Client: My target is a DUF7253 domain-containing protein: MARFYGIVGFGNTVEVRPGVMEDVIVEKPYYGDVLRPARSFEQGEKVISDVTASNRISVVADDYANENVFAIRFVEWKGVLWSVSNVEEQRPRLIFRLGEVYNGPRAPAPDSGDE
The starting design is an antibody Fv: VH: EVKLHQSGAELVNPGASVKISCKAPGYLSASYWTEWVKQRPGHGLEWIGEIDMGTGEANYNEKFKDKATFTADTSSNTAYMQLSSLTSDDSAVYYCAKMIFQYWGQGTTVTVSS VL: DIELTQSPSSMYASLGERVTITCKASQDIYRLLNWFQQKPGKSPKTLIYHASWLKDGVPSRFSGSGSGQDYSLIISSLEFEDMGIYYCLQLDDDVLTFGGGTKLELK
How does it sit?

Consultant: Every structure and binding outcome here comes from computation rather than measurement. Numbering runs sequentially along each chain. Heavy-chain CDR-H3 and several light-chain residues gather around the target's strand residues Y5 and Y31. Target R3, in the N-terminal loop, forms a salt bridge with heavy-chain E50, while target D33 hydrogen-bonds to heavy-chain W33. The light chain also reaches target P29, K78 and P110.

Client: Take heavy-chain I100R with light-chain L91I. In CDR-H3, I100 packs against target R3, Y5 and Y31; in CDR-L3, L91 rests on target Y5. Is the predicted effect on affinity enhancing, neutral or detrimental?

Consultant: Detrimental, so the starting design remains the parent, the best so far. The variant has no reliable pose. Arginine may be unwelcome between aromatic rings and beside the target's positive R3, but the two substitutions cannot be separated.

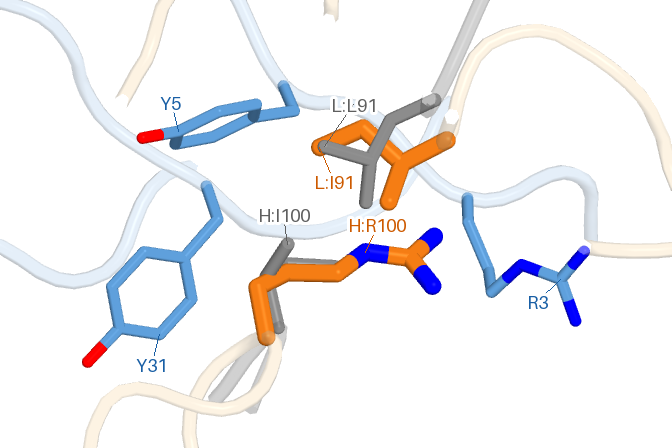
Heavy-chain I100R and light-chain L91I near target R3, Y5 and Y31, with old side chains gray, new ones orange and target residues blue. In every panel, a dashed line is a polar contact in that particular model; the text follows the consensus of the predictions, so the two can differ.

Client: Light-chain H50, in CDR-L2, packs on target Y5 and I7, hydrogen-bonds to E76 and makes a backbone hydrogen bond with Y5. Which way does H50V move predicted binding?

Consultant: Neither way, and the parent stays. Valine loses both hydrogen bonds but packs on target Y5, I7 and P29, which may compensate. Light-chain R31 also comes near the target's like-charged R106.

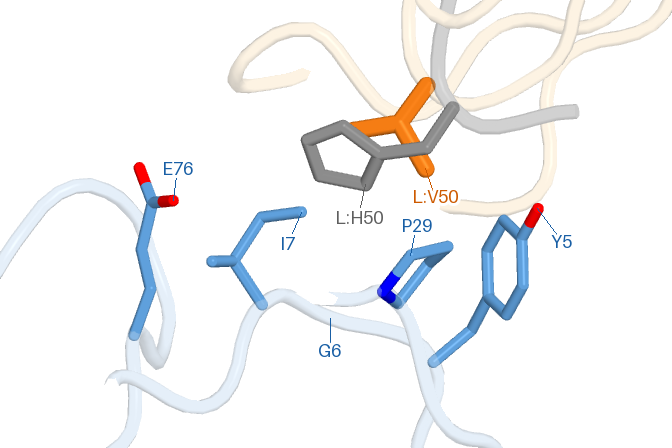
Light-chain H50V with target Y5, I7, P29 and E76.

Client: Is light-chain H50F, replacing that same histidine, predicted to bind worse than the parent?

Consultant: No, they're comparable, and histidine stays. Phenylalanine keeps the backbone bond with target Y5 and covers Y5, I7 and P29. Both replacements give up the bond to target E76, so it seems dispensable.

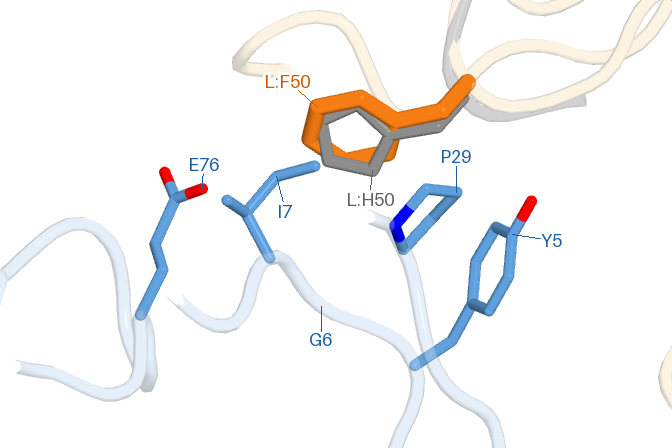
Light-chain H50F with target Y5, I7, P29 and E76.

Client: Heavy-chain M99, in CDR-H3, lies against target Y31 and V60, and I100 against R3, Y5 and Y31. How would you classify M99W with I100V?

Consultant: Neutral in the prediction, so neither is kept. Tryptophan packs only on target V60, and valine holds Y5 and Y31 but leaves R3. Light-chain D92 gains a salt bridge with target K78, perhaps offsetting the lost packing.

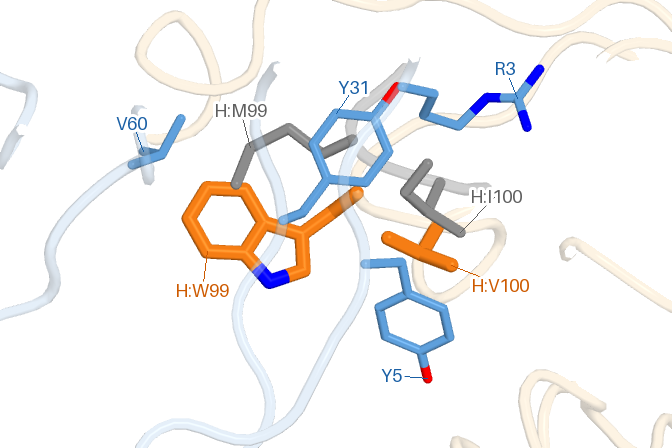
Heavy-chain M99W and I100V with target R3, Y5, Y31 and V60.

Client: Consider heavy-chain M99N, at that methionine on target Y31 and V60, with light-chain D92F. In CDR-L3, D92 makes a backbone hydrogen bond with target K78. What direction does predicted binding take?

Consultant: Upward, and this becomes the parent. Asparagine gives up target V60 but both packs on and hydrogen-bonds to Y31. Phenylalanine lies against target K78, whose long hydrocarbon stem can support a ring. Either substitution could be responsible.

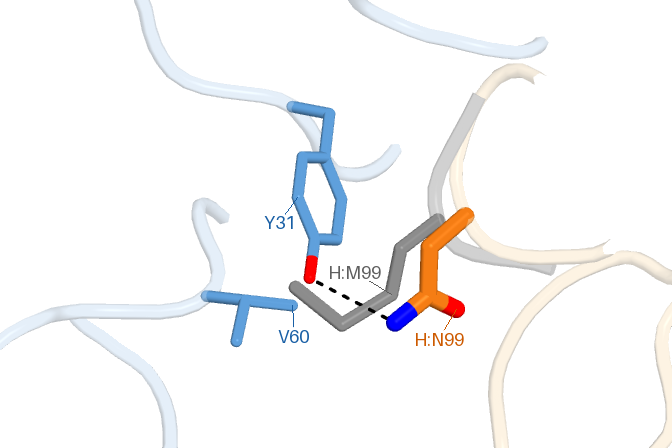
Heavy-chain M99N with target Y31 and V60.

Client: Heavy-chain D52, in CDR-H2, sits close to the target's equally negative D33. Is D52E expected to bind worse?

Consultant: No, about the same, and it isn't adopted. Glutamate leaves the like charges together, so any repulsion presumably persists. Light-chain N34 also loses its hydrogen bond to target Y5.

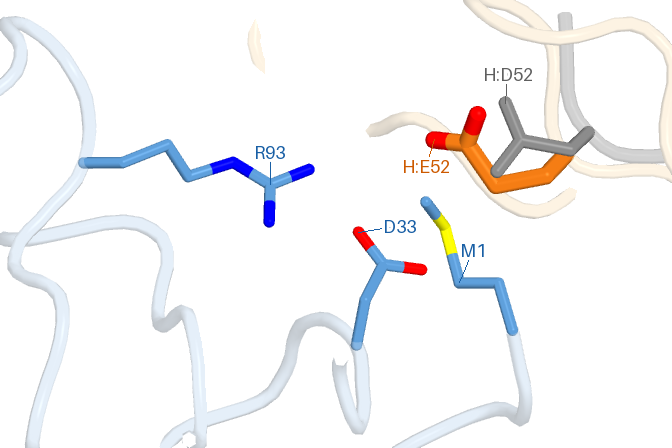
Heavy-chain D52E with target M1, D33 and R93.

Client: Heavy-chain Q102, in CDR-H3, packs against target Y31. How do the predictions class Q102L?

Consultant: Strongly enhancing, giving a new parent. Yet leucine only grazes target Y31. Light-chain R31 gains packing on target P110, while heavy-chain E50 loses packing on R3, light-chain H50 its bond to E76, and light-chain W53 its contact with E27. These contacts don't explain so large a gain; leucine may influence how the loop sits.

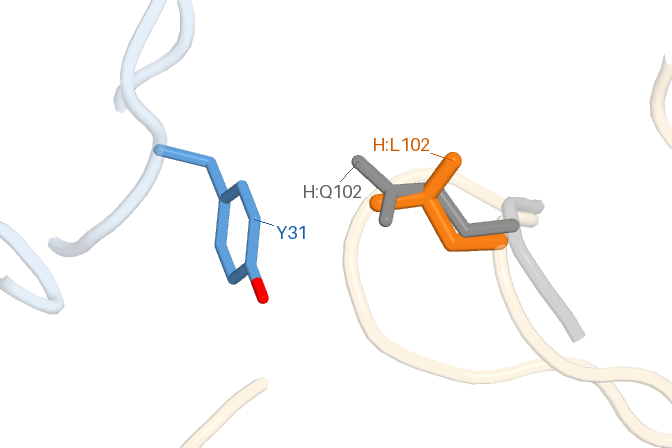
Heavy-chain Q102L with target Y31.

Client: Now heavy-chain E50Q with light-chain Y30L and S52M. In CDR-H2, E50 forms a salt bridge with target R3; in CDR-L1, Y30 rests on target G79; in CDR-L2, S52 brushes target P110. Where does predicted binding go?

Consultant: Downward, so the parent stands. Glutamine hydrogen-bonds to target R3, leucine still rests on G79, and methionine packs on P110. Meanwhile heavy-chain W33 loses packing on R3, and light-chain R31 and F92 lose theirs on P110 and K78. Giving up the salt bridge is a plausible cause, though it isn't isolated.

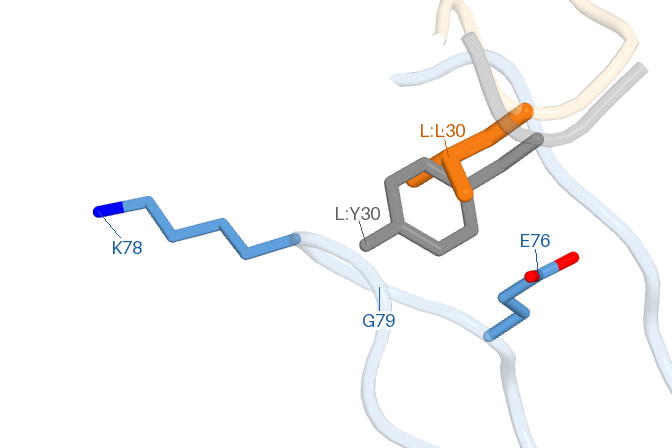
Light-chain Y30L with target E76, K78 and G79.

Client: Light-chain L96, in CDR-L3, packs against target R3. Is L96K modelled as a worse binder than the parent?

Consultant: Yes, far worse, and it is dropped. Lysine puts a positive charge beside the target's arginine, probably replacing useful packing with repulsion. Packing also disappears between heavy-chain W33 and target A2, light-chain R31 and target P110, and light-chain F92 and target K78.

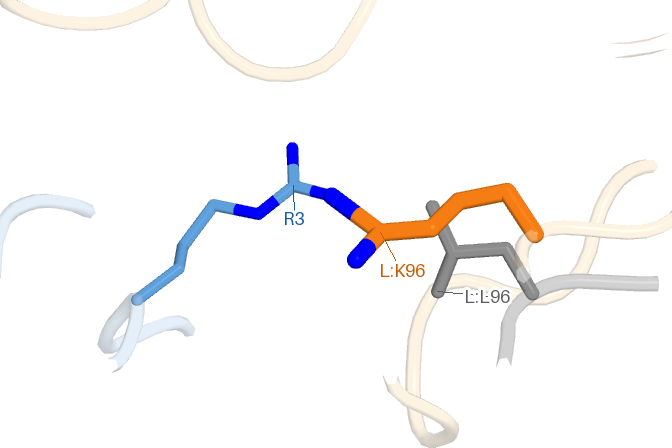
Light-chain L96K with target R3.

Client: Light-chain R31, in CDR-L1, lies against target P110. Is R31I enhancing, neutral or detrimental?

Consultant: Strongly detrimental in the prediction, so arginine stays. No dependable pose emerges, which leaves the cause uncertain. Arginine's reach or charge may matter near the target's acidic tail, where it pairs with D111 in the starting design.

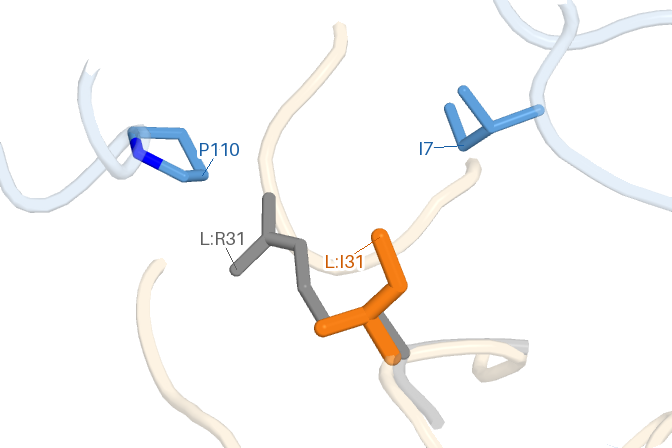
Light-chain R31I, laid onto the parent's pose, with target I7 and P110.

Client: What about heavy-chain L102Q with light-chain W53Y? L102 grazes target Y31, and W53, in CDR-L2, packs on target K28 and P29. Which way does predicted binding shift?

Consultant: Sharply downward; neither is kept. Glutamine also grazes target Y31, while tyrosine packs on target I7, E27 and P29 and hydrogen-bonds to E27's backbone. Heavy-chain E50 regains packing on R3, and light-chain H50 its bond to E76. Undoing the favorable Q102L probably explains much of the drop, so tyrosine's own effect is unclear.

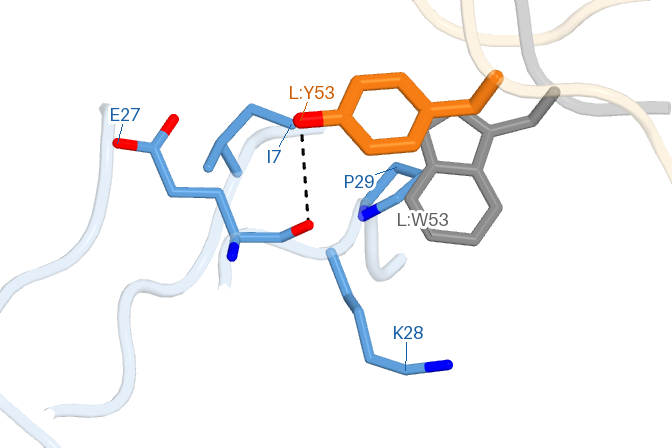
Light-chain W53Y with target I7, E27, K28 and P29.

Client: Heavy-chain S31, in CDR-H1, has only a glancing contact with target R93. Is S31Y predicted to bind worse?

Consultant: Yes, worse, and the parent is unchanged. The new ring packs on target Y31 and V60, heavy-chain A30 reaches V60, and light-chain D94 gains a salt bridge with target K78. Those additions don't account for the decline: more contacts need not mean a better fit.

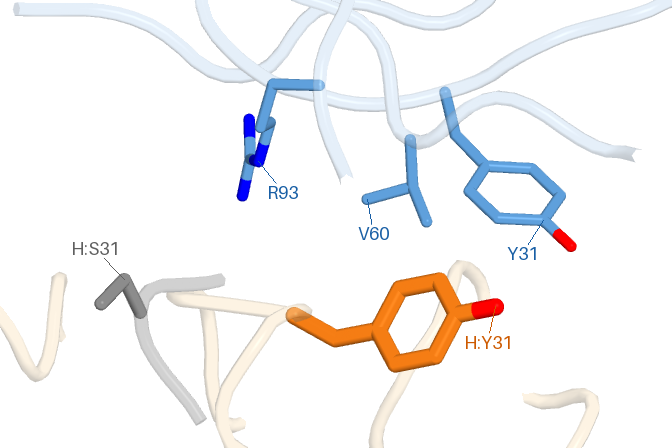
Heavy-chain S31Y, with the parent laid onto the new pose, beside target Y31, V60 and R93.

Client: Take heavy-chain S31D, Y32N and D52H together. S31 skims target R93, its CDR-H1 neighbor Y32 skims D33 and R93, and D52 still sits near D33. What class does the prediction give?

Consultant: Enhancing, and all three enter the parent. Aspartate packs on target Y31, asparagine hydrogen-bonds to target D33, and histidine bonds to D33 while packing on M1. Heavy-chain A30 gains packing on target V60, though light-chain D94 loses its backbone bond with R3. Replacing a like charge with hydrogen-bond donors plausibly suits D33, but no single substitution can take the credit.

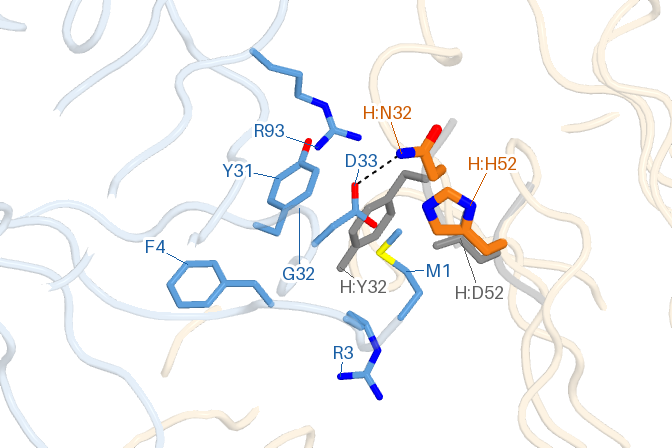
Heavy-chain Y32N and D52H with target M1, Y31, G32, D33 and R93.

Client: Heavy-chain N59, in CDR-H2, makes faint contact with target M1. Does N59D send predicted binding up or down?

Consultant: Neither, so asparagine stays. Aspartate has no consistent target contact, and heavy-chain E57 loses packing on target M1. The position seems peripheral.

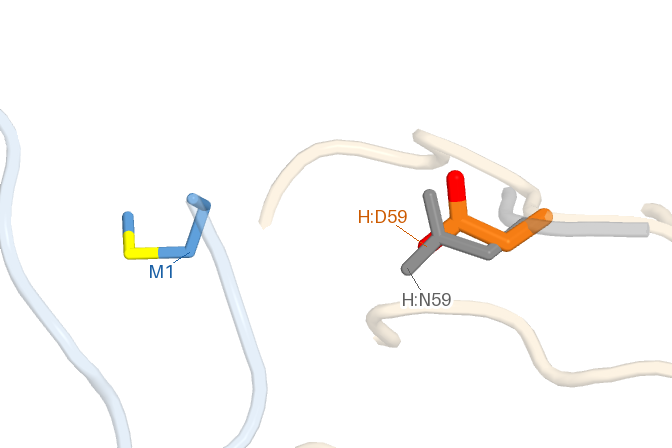
Heavy-chain N59D with target M1.

Client: Light-chain F92 rests against target K78. Is F92Y expected to bind worse than the parent?

Consultant: No, they're comparable, and phenylalanine is retained. Tyrosine packs on the same lysine, suggesting that the ring makes the contact and the hydroxyl adds little.

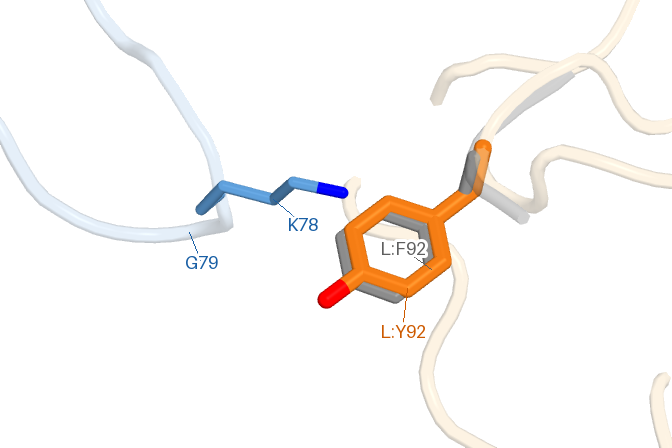
Light-chain F92Y with target K78 and G79.

Client: Consider heavy-chain I100L with light-chain L32G and L96D. I100 packs on target Y5 and Y31, L32 in CDR-L1 on Y5, and L96 on R3. How would you classify the combination?

Consultant: Strongly detrimental by prediction, so none is adopted. Leucine packs on target R3, Y5 and Y31, and aspartate forms a salt bridge with R3, but glycine scarcely reaches Y5. The pose shifts: light-chain D93 and D94 gain hydrogen bonds with R3, while heavy-chain A30 loses target V60, P92 and R93. Uncovering Y5 or crowding acids around R3 may contribute, though neither is isolated.

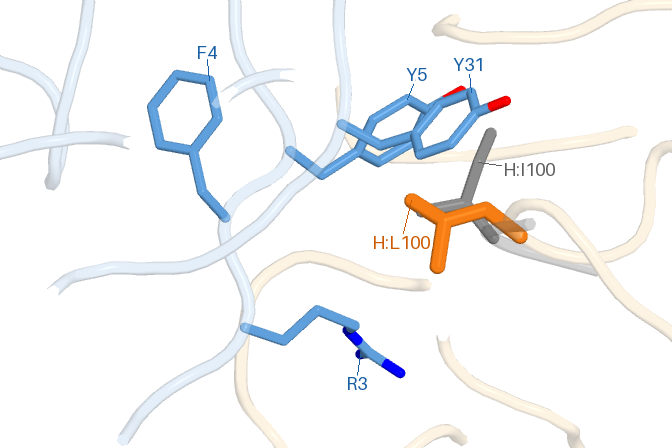
Heavy-chain I100L with target R3, F4, Y5 and Y31.

Client: Which design is best overall?

Consultant: The one carrying heavy-chain S31D, Y32N, D52H, M99N and Q102L with light-chain D92F. Its modelled interface is confident, and its predicted binding is far better than the starting design's.
Its sequence is: VH: EVKLHQSGAELVNPGASVKISCKAPGYLSADNWTEWVKQRPGHGLEWIGEIHMGTGEANYNEKFKDKATFTADTSSNTAYMQLSSLTSDDSAVYYCAKNIFLYWGQGTTVTVSS VL: DIELTQSPSSMYASLGERVTITCKASQDIYRLLNWFQQKPGKSPKTLIYHASWLKDGVPSRFSGSGSGQDYSLIISSLEFEDMGIYYCLQLFDDVLTFGGGTKLELK

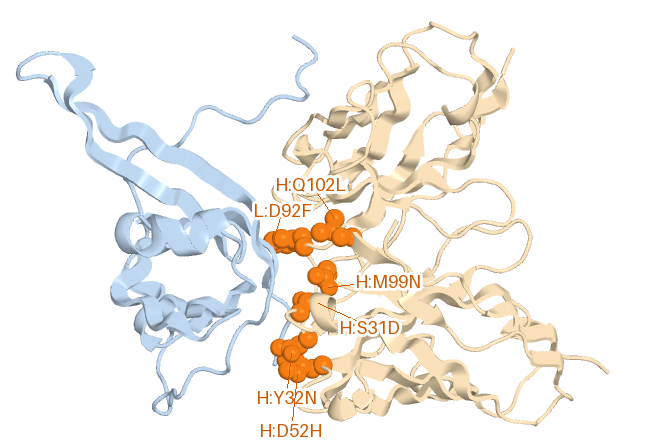
The final complex, with the target pale blue, the binder pale orange and the side chains that differ from the start as orange spheres.

Client: What does this target want from a binder?

Consultant: The predictions favor hydrophobic cover for target Y5 and Y31, supplied by heavy-chain I100 and light-chain L32 and L91, with hydrogen bonds from light-chain N34 and heavy-chain N99. Around target R3, they favor the acidic heavy-chain E35 and E50 alongside nonpolar light-chain L96. Around target D33, they favor hydrogen-bond donors, here heavy-chain N32, W33 and H52.

Leucine at heavy-chain 102 and arginine at light-chain 31 have the clearest individual support, although their contacts don't fully show why. Light-chain 50 accepts histidine, valine or phenylalanine, and light-chain 92 accepts phenylalanine or tyrosine against target K78.

The predictions argue against positive charge beside target R3 and tyrosine at heavy-chain 31. More tentatively, since the evidence comes from combined substitutions, they discourage an acid beside target D33, losing the heavy-chain E50 salt bridge, and stripping side chains away from target Y5.